# Minibinder variants against a PadR transcription regulator domain

The target is the transcription regulator PadR N-terminal domain-containing protein from Lactobacillales.

Target sequence: MKETQMLKGLLEGCVLALIQQGAGEIYGYELVQRLKASGFTTIVGGTIYPLLQKLEKNQLIKGEMRKSPEGPDRKYFTLTTLGEQSLADFQRQWREMEGKVNRLLGGNEA

Starting binder: MLSFDELAKLYNDAYRRYRAAEGKDPAEARRLVDEMVRLLKEMAGRLDSAARFEFLMDAVEFLYEIDEDLAEKVEESAEDFEERLANQ

Structure prediction before any mutation:
Amino acid sequence: MKETQMLKGLLEGCVLALIQQGAGEIYGYELVQRLKASGFTTIVGGTIYPLLQKLEKNQLIKGEMRKSPEGPDRKYFTLTTLGEQSLADFQRQWREMEGKVNRLLGGNEA
Amino acid sequence: MLSFDELAKLYNDAYRRYRAAEGKDPAEARRLVDEMVRLLKEMAGRLDSAARFEFLMDAVEFLYEIDEDLAEKVEESAEDFEERLANQ
Repeated sequence: MKETQMLKGLLEGCVLALIQQGAGEIYGYELVQRLKASGFTTIVGGTIYPLLQKLEKNQLIKGEMRKSPEGPDRKYFTLTTLGEQSLADFQRQWREMEGKVNRLLGGNEA
Repeated sequence: MLSFDELAKLYNDAYRRYRAAEGKDPAEARRLVDEMVRLLKEMAGRLDSAARFEFLMDAVEFLYEIDEDLAEKVEESAEDFEERLANQ
């Protein structure tokens, strides 16, 4: 079983969280780099960029093209109201799931 | 021969026209994809190796939108290059 299959539902929430933290100043390559820096070291653009397209199509995020002083314009992302709600739902669901999994895996809350 | 900045302006225009044609005019959209790919290749050719790597990593996002097969090839090549840079 590949890690990416297990992570697919989690990555959507992580991407929304990174876009919120970016406060309108994050673009796709930087997002991939931040995921790697957070420990998802095997993540590639081929996983993330189609996910961003899906999130934009579903209106959870909005992409805005901005001029670059050196090269093609870049697309910067922000959360929509639906995206903010989806992130909040994900955060709540994650806390509940984490607790259930930890009980079964013998994790100690201390 | 056009400069990197002149090529970038042509690319930005082609991308805007591609977005307008997408879903409405398939033949025009296909021509614009070919033009964008050509322009990205020419721009990459204007850059030294370090700048080219950064440019290509930015470009992969758009390539996944317009030519997924090429996007995968470019990303794989760039990842191999990144690993070499990490090995100092």

Nothing here has been tested at the bench: all structures and effects on binding are model predictions.

## 1. Phe53Arg and Glu61His

Changing the binder's Phe53 to Arg and Glu61 to His is predicted to weaken binding greatly. Both sit on helix 3, where Phe53 grazes target Tyr29 and Glu61 lies against target Tyr49 and Phe77. The variant has no reliable bound structure, so neither change can be singled out. The starting design remains the running best.

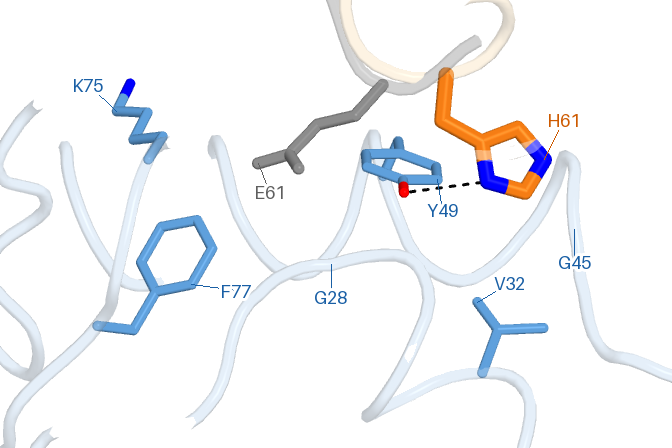
Glu61His near target Tyr49, Lys75 and Phe77, with the old side chain in gray, the new one in orange and target residues in blue. Here and below, any dashes link polar atoms that lie close in one sampled model; the description keeps to bonds found in a majority of the models.

## 2. Arg16Tyr and Ala59Met

Where Arg16Tyr and Ala59Met are made, the binder's predicted affinity climbs. Neither original residue has a lasting contact with the target. On helix 1, Tyr16 now rests against target Met65 and hydrogen-bonds to target Asp73, while Met59 on helix 3 reaches target Pro72. An aromatic ring and a longer nonpolar chain suit methionine and proline partners, so either could contribute. Both enter the running best.

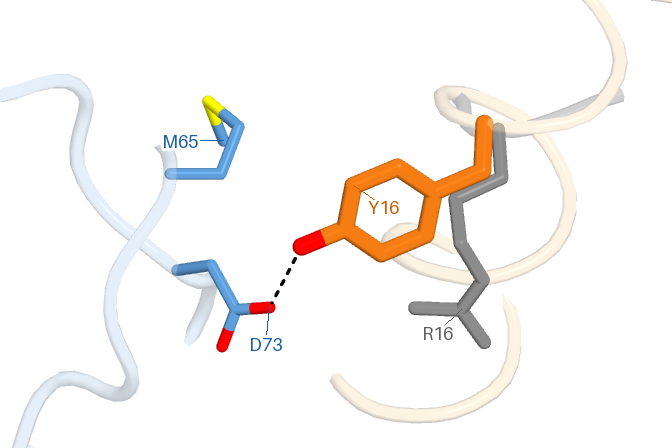
Arg16Tyr beside target Met65 and Asp73.

## 3. Ala8Leu and Phe55His

Introducing Ala8Leu and Phe55His is expected to raise binding to the target. Each keeps its partners: target Gly71 and Pro72 for Leu8 on helix 1, and Pro72 for His55 on helix 3.

Elsewhere, binder Phe4, Tyr11 and Asn12 lose their packing on that loop, while binder Phe53 settles against target Tyr29 and binder Glu54 packs and hydrogen-bonds with target Tyr27. The gain may come from this shift toward helix 3. Both changes are carried forward.

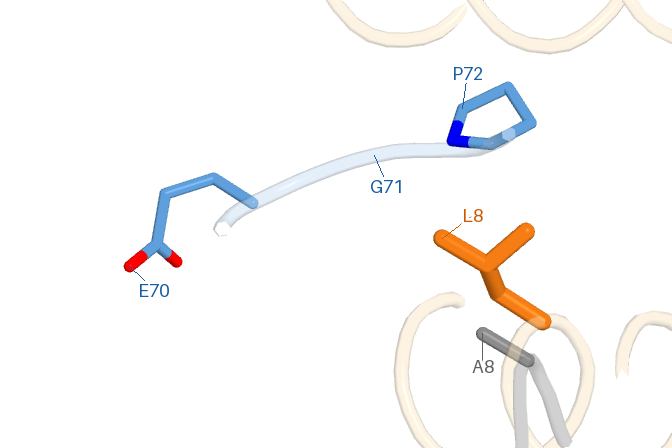
Ala8Leu at target Glu70, Gly71 and Pro72, with the old binder laid onto the new pose.

## 4. Ala51Lys, His55Phe and Glu68Leu

Together, Ala51Lys, His55Phe and Glu68Leu weaken predicted binding sharply. In the running best, Ala51 on helix 3 makes no stable contact, His55 lies on target Pro72, and Glu68 on helix 4 only brushes target Pro50 and Gln53. The variant cannot be placed on the target with confidence, which leaves the cause open. None of the three is kept.

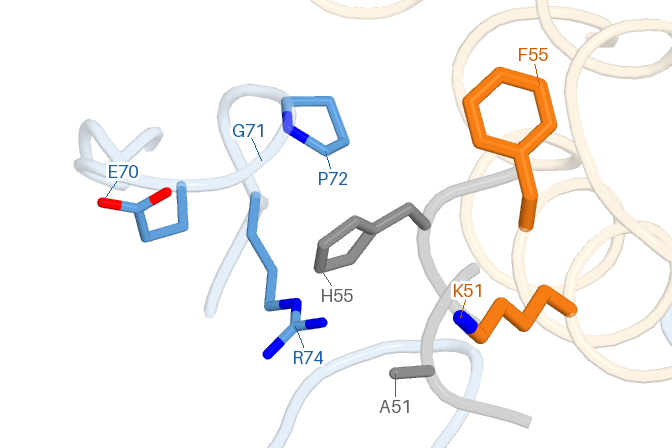
His55Phe and Ala51Lys near target Glu70, Pro72 and Arg74, with the variant laid onto the earlier design's pose.

## 5. Ala51Lys and Ser77Ala

With Ala51Lys and Ser77Ala, modelled affinity climbs. Lysine has the reach and charge that alanine lacks, and forms a salt bridge with target Glu70. Binder position 77 stays off the interface, though alanine may favor the helical shape of helix 4. The pair joins the running best, and its result suggests that Lys51 alone does not account for the loss in variant 4.

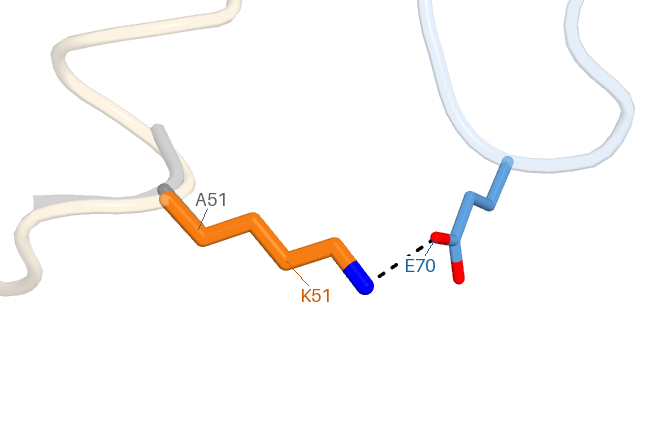
Ala51Lys beside target Glu70.

## 6. Leu8Trp, Tyr15Phe and His55Lys

Introducing Leu8Trp, Tyr15Phe and His55Lys is predicted to lower binding substantially. Leu8 and Tyr15, both on helix 1, touch the target only lightly in the running best. Trp8 packs against target Gly71 and Pro72 and hydrogen-bonds to the backbone of target Glu70 and Gly71, while Phe15 meets Pro72. Lys55 trades histidine's packing on Gly71 and Pro72 for a salt bridge to Glu70.

Binder Tyr11, Asn12 and Tyr16 also close in on Pro72. These added contacts do not explain the loss, and the variant is dropped.

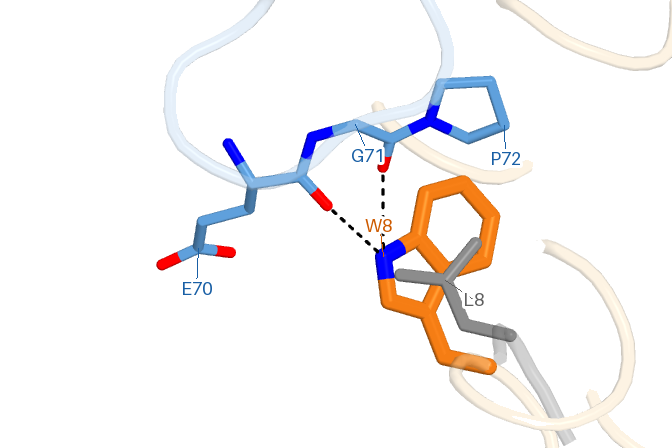
Leu8Trp beside target Glu70, Gly71 and Pro72.

## 7. His55Gln, Lys73Arg and Glu79Ala

The combination of His55Gln, Lys73Arg and Glu79Ala improves computed binding. Gln55 keeps histidine's contact with target Pro72 but gives up the one with target Gly71. Binder positions 73 and 79, on helix 4, have no persistent target partner before or after, so the contacts offer no clear reason for the gain. All three pass into the running best.

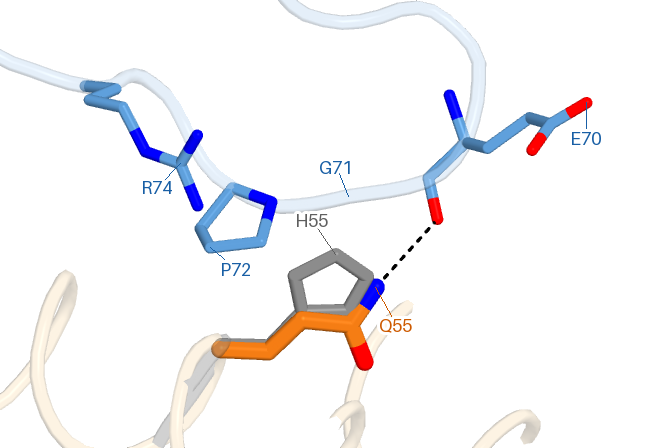
His55Gln near target Glu70, Gly71, Pro72 and Arg74.

## 8. Tyr16Trp and Glu65Asp

Where Tyr16Trp and Glu65Asp are made, predicted affinity falls steeply. In the running best, Tyr16 lies against target Lys67 and Asp73 and hydrogen-bonds to the latter. Binder Glu65, on helix 3, packs on target Gln53 and forms a salt bridge with target Lys75, close to the like charge of target Glu56.

No dependable pose emerges. Tryptophan is bulkier and lacks the hydroxyl, and aspartate shortens the acid's reach, so either could be responsible. Neither is kept.

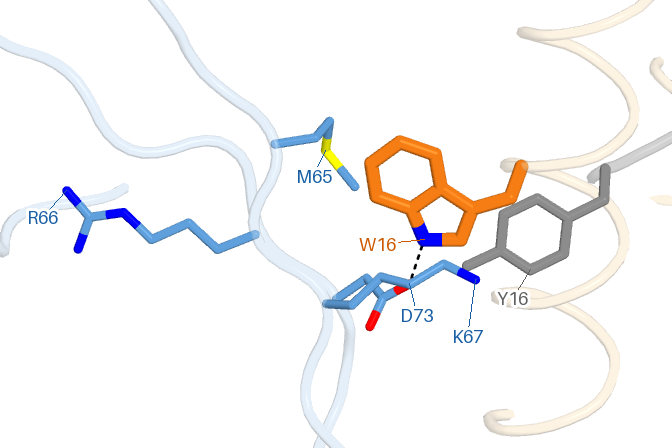
Tyr16Trp near target Met65, Lys67 and Asp73.

## 9. Glu68Lys

Introducing Glu68Lys is expected to leave binding roughly intact. The glutamate only skims target Pro50 and Gln53, and the lysine finds no regular partner. Tolerance of a reversed charge suggests that this peripheral position contributes little electrostatically. The running best keeps Glu68.

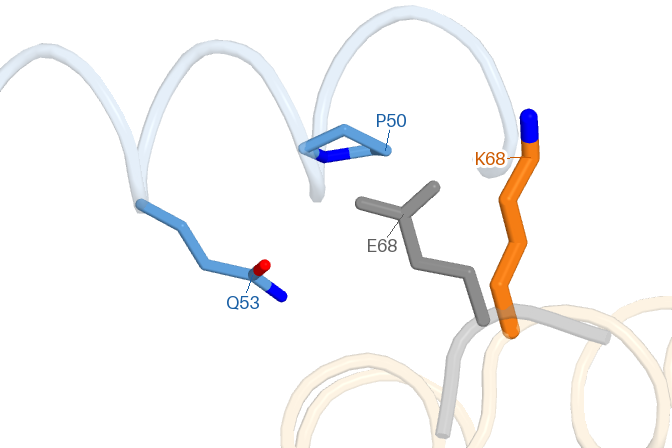
Glu68Lys near target Pro50 and Gln53.

## 10. Lys51Arg and Glu82Asn

Lys51Arg with Glu82Asn weakens modelled binding by a wide margin. Lys51 no longer holds a stable contact in the running best, and arginine restores the salt bridge to target Glu70. On helix 4, neutral Asn82 loses the salt bridge that glutamate makes with target Lys36. That lost pairing is a plausible cause, although the changes are not tested separately. Both are discarded.

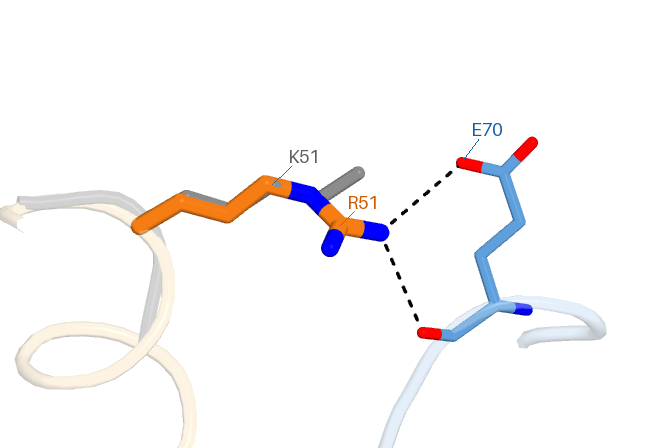
Lys51Arg beside target Glu70.

## 11. Tyr16Phe and Tyr64Glu

With Tyr16Phe and Tyr64Glu, the binder's expected affinity drops heavily. Phe16 lacks the hydroxyl that can hydrogen-bond to target Asp73. Tyr64, on helix 3, covers target Gly46, Tyr49 and Pro50 and hydrogen-bonds through its backbone to target Gln53. A charged glutamate seems a poor replacement for a ring on this largely nonpolar patch, but the variant's pose is too uncertain to confirm that. Both tyrosines stay.

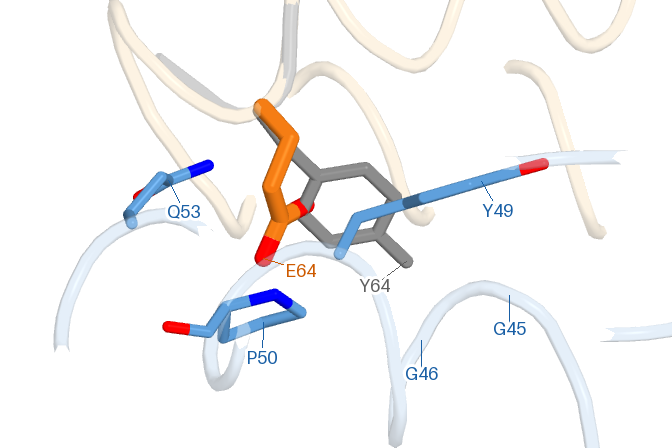
Tyr64Glu near target Gly46, Tyr49, Pro50 and Gln53, with the variant laid onto the earlier design's pose.

## 12. Tyr15Trp and Leu56Ala

Introducing Tyr15Trp and Leu56Ala is predicted to lower binding severely. In the running best, Tyr15 packs and hydrogen-bonds with target Asp73, while Leu56 on helix 3 stays clear of the target. No convincing complex is found for the variant. Tryptophan may fit poorly beside Asp73, or alanine may leave a gap in the binder's own packing. The running best is unchanged.

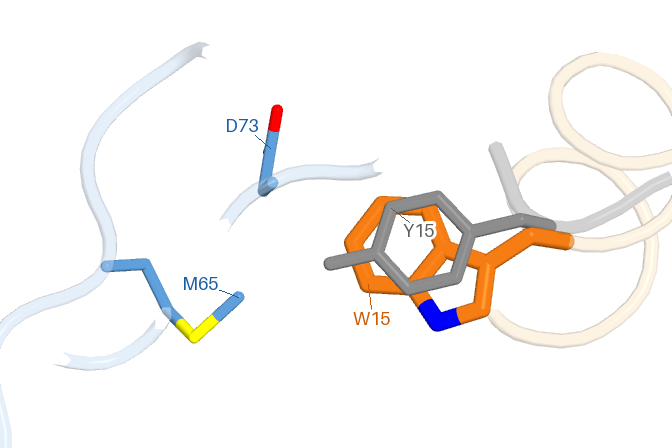
Tyr15Trp near target Met65 and Asp73.

## 13. Tyr16Arg and Glu68Lys

Tyr16Arg together with Glu68Lys weakens predicted binding. Arg16 keeps none of tyrosine's contacts with target Lys67 and Asp73, and Lys68 again has no partner. Binder Tyr15 also lets go of Asp73, although binder Leu8 gains packing on target Gly71. Because Glu68Lys alone is about neutral, Tyr16Arg is the likely cause. Neither change is adopted.

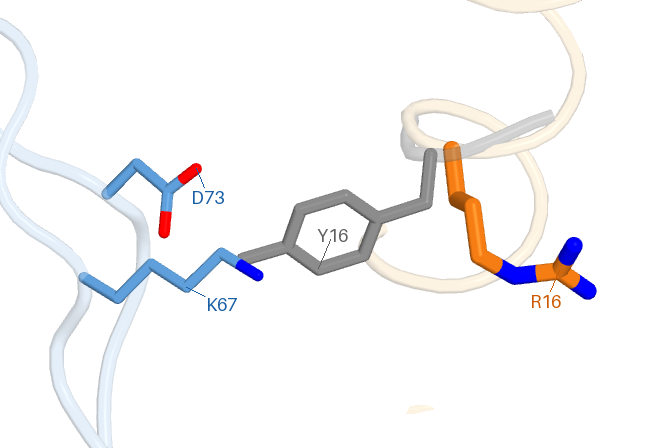
Tyr16Arg near target Lys67 and Asp73.

## 14. Glu54Arg and Met59Phe

Where Glu54Arg and Met59Phe are made, computed affinity plunges. Glu54 on helix 3 packs against target Tyr27 and Tyr29, hydrogen-bonds to Tyr27 and forms a salt bridge with target Arg74. Met59 rests on target Pro72.

The variant has no trustworthy pose. Arg54 would put a positive charge beside Arg74, and a rigid Phe59 might crowd the proline, but their effects cannot be separated. Both are set aside.

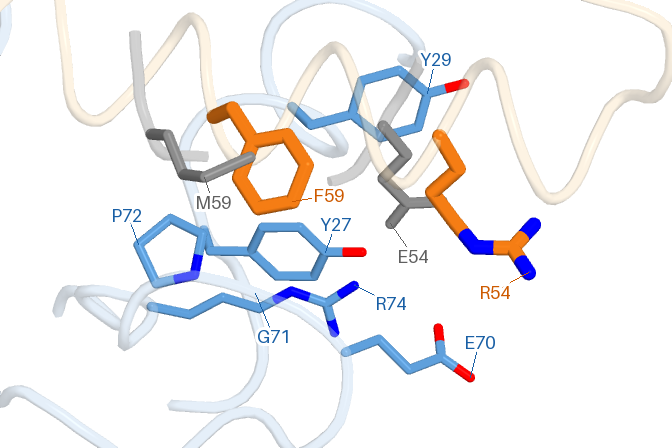
Glu54Arg and Met59Phe near target Tyr27, Tyr29, Pro72 and Arg74.

## 15. Glu61Gln and Glu68Pro

Introducing Glu61Gln and Glu68Pro is expected to lower binding. Gln61 packs on target Tyr49 as glutamate does, Pro68 loses the faint contact with target Pro50 and Gln53, and binder Tyr16 stops packing on target Asp73. Proline may distort helix 4, or the charge at position 61 may matter in a way the contacts do not show. The running best retains both glutamates.

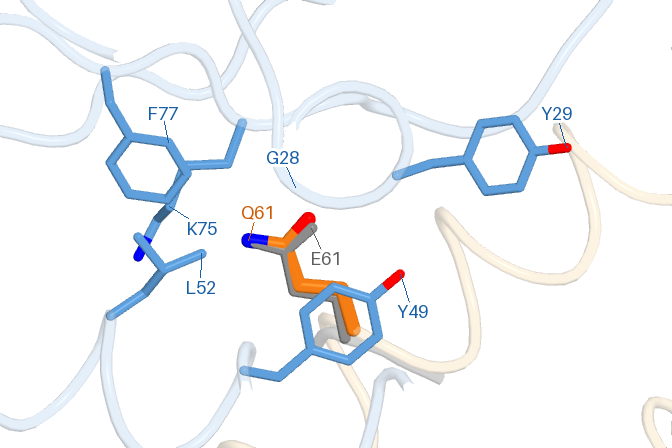
Glu61Gln near target Tyr29, Tyr49, Lys75 and Phe77.

## 16. Glu65Ser

Glu65Ser has little effect on predicted binding. The short serine loses the salt bridge to target Lys75 and only grazes target Gln53, but it also removes a negative charge near target Glu56. These effects may roughly cancel. Glu65 stays in the running best.

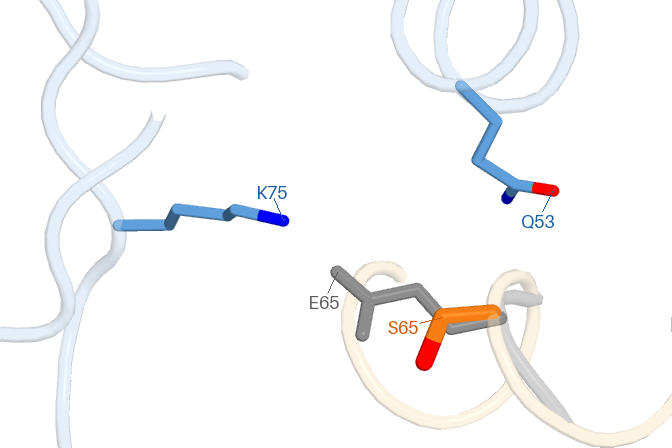
Glu65Ser near target Gln53 and Lys75.

## 17. Ser3Thr and Tyr16Arg

With Ser3Thr and Tyr16Arg, modelled affinity slips. Position 3, in the binder's N-terminal loop, stays off the target. Arg16 makes only glancing contact with target Asp73 in place of tyrosine's packing and hydrogen bond, and binder Tyr15 again loses its own hydrogen bond to Asp73. Binder Tyr64 gains packing on target Gly45 and a hydrogen bond to the Gly46 backbone, evidently without compensating.

As in variant 13, arginine seems a poor substitute for Tyr16 despite the nearby acid. Neither change is kept.

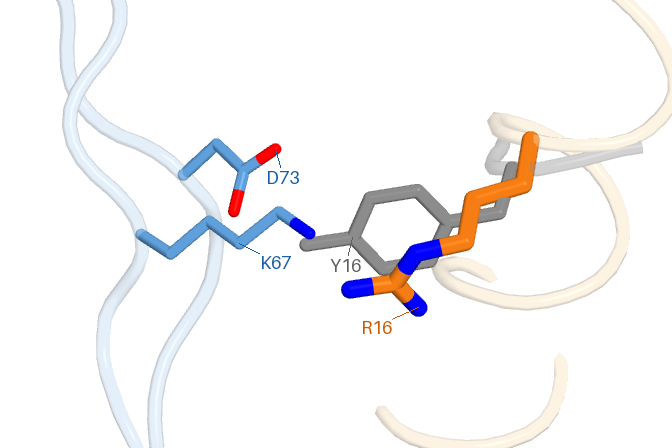
Tyr16Arg beside target Lys67 and Asp73.

## 18. Leu56Phe

Introducing Leu56Phe is predicted to raise binding to the target. Neither side chain makes a lasting target contact, but the neighboring binder residue Met57 now packs on target Tyr49 and hydrogen-bonds to it through its own backbone. The larger ring may adjust packing within the binder and seat helix 3 more favorably. The variant becomes the running best.

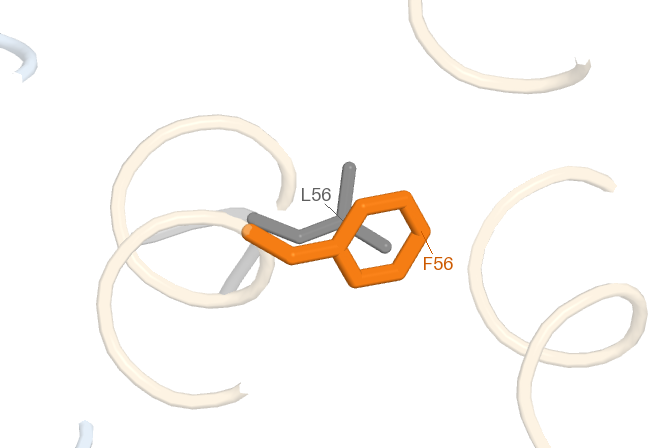
Leu56Phe, with no target residue close enough to be drawn.

## What the predictions favor

Variant 18 is the best design overall, with a confidently modelled interface and far stronger predicted binding than the start. It carries Ala8Leu, Arg16Tyr, Ala51Lys, Phe55Gln, Leu56Phe, Ala59Met, Lys73Arg, Ser77Ala and Glu79Ala.

Final binder: MLSFDELLKLYNDAYYRYRAAEGKDPAEARRLVDEMVRLLKEMAGRLDSAKRFEQFMDMVEFLYEIDEDLAERVEEAAADFEERLANQ

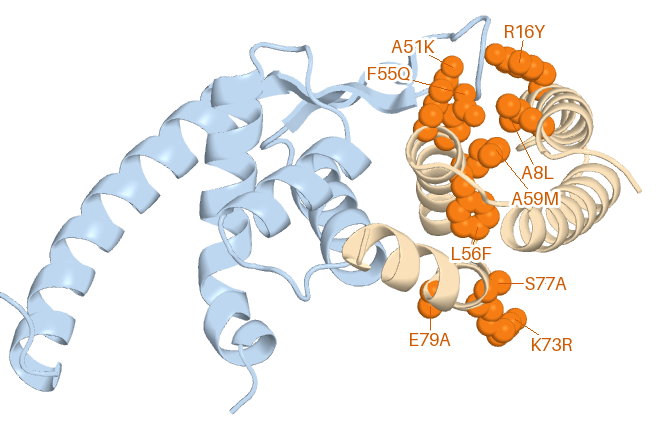
The final complex, with the target in pale blue, the binder in pale orange and side chains that differ from the start as orange spheres.

Helix 3 carries most of the modelled interface. The predictions favor aromatic or long nonpolar side chains against the target's rings: binder Phe53 and Met57 on Tyr29, Met57 and Tyr64 on Tyr49, and Met59 on Pro72. Binder Gln55 and Glu61 add packing on target Pro72 and Tyr49 respectively. Behind this face, phenylalanine at 56 is preferred to leucine.

Acidic binder residues meet the target's positive charges, with Glu54 and Asp58 at Arg74 and Glu82 at Lys36, while binder Glu75 hydrogen-bonds to the backbone of target Gly45 and Gly46. On helix 1, the predictions favor tyrosines at 15 and 16, both packing and hydrogen-bonding with target Asp73. There is more freedom at binder positions 65 and 68, which tolerate serine and lysine respectively.

The clearest thing to avoid is arginine at binder position 16. Other replacements of Tyr15, Tyr16 or Tyr64, loss of the acid at 54, 61 or 82, and proline at 68 also accompany weaker predicted binding, though only in combination with other changes. Extra contacts around the target's Glu70–Pro72 loop are not, by themselves, a sign of better predicted binding.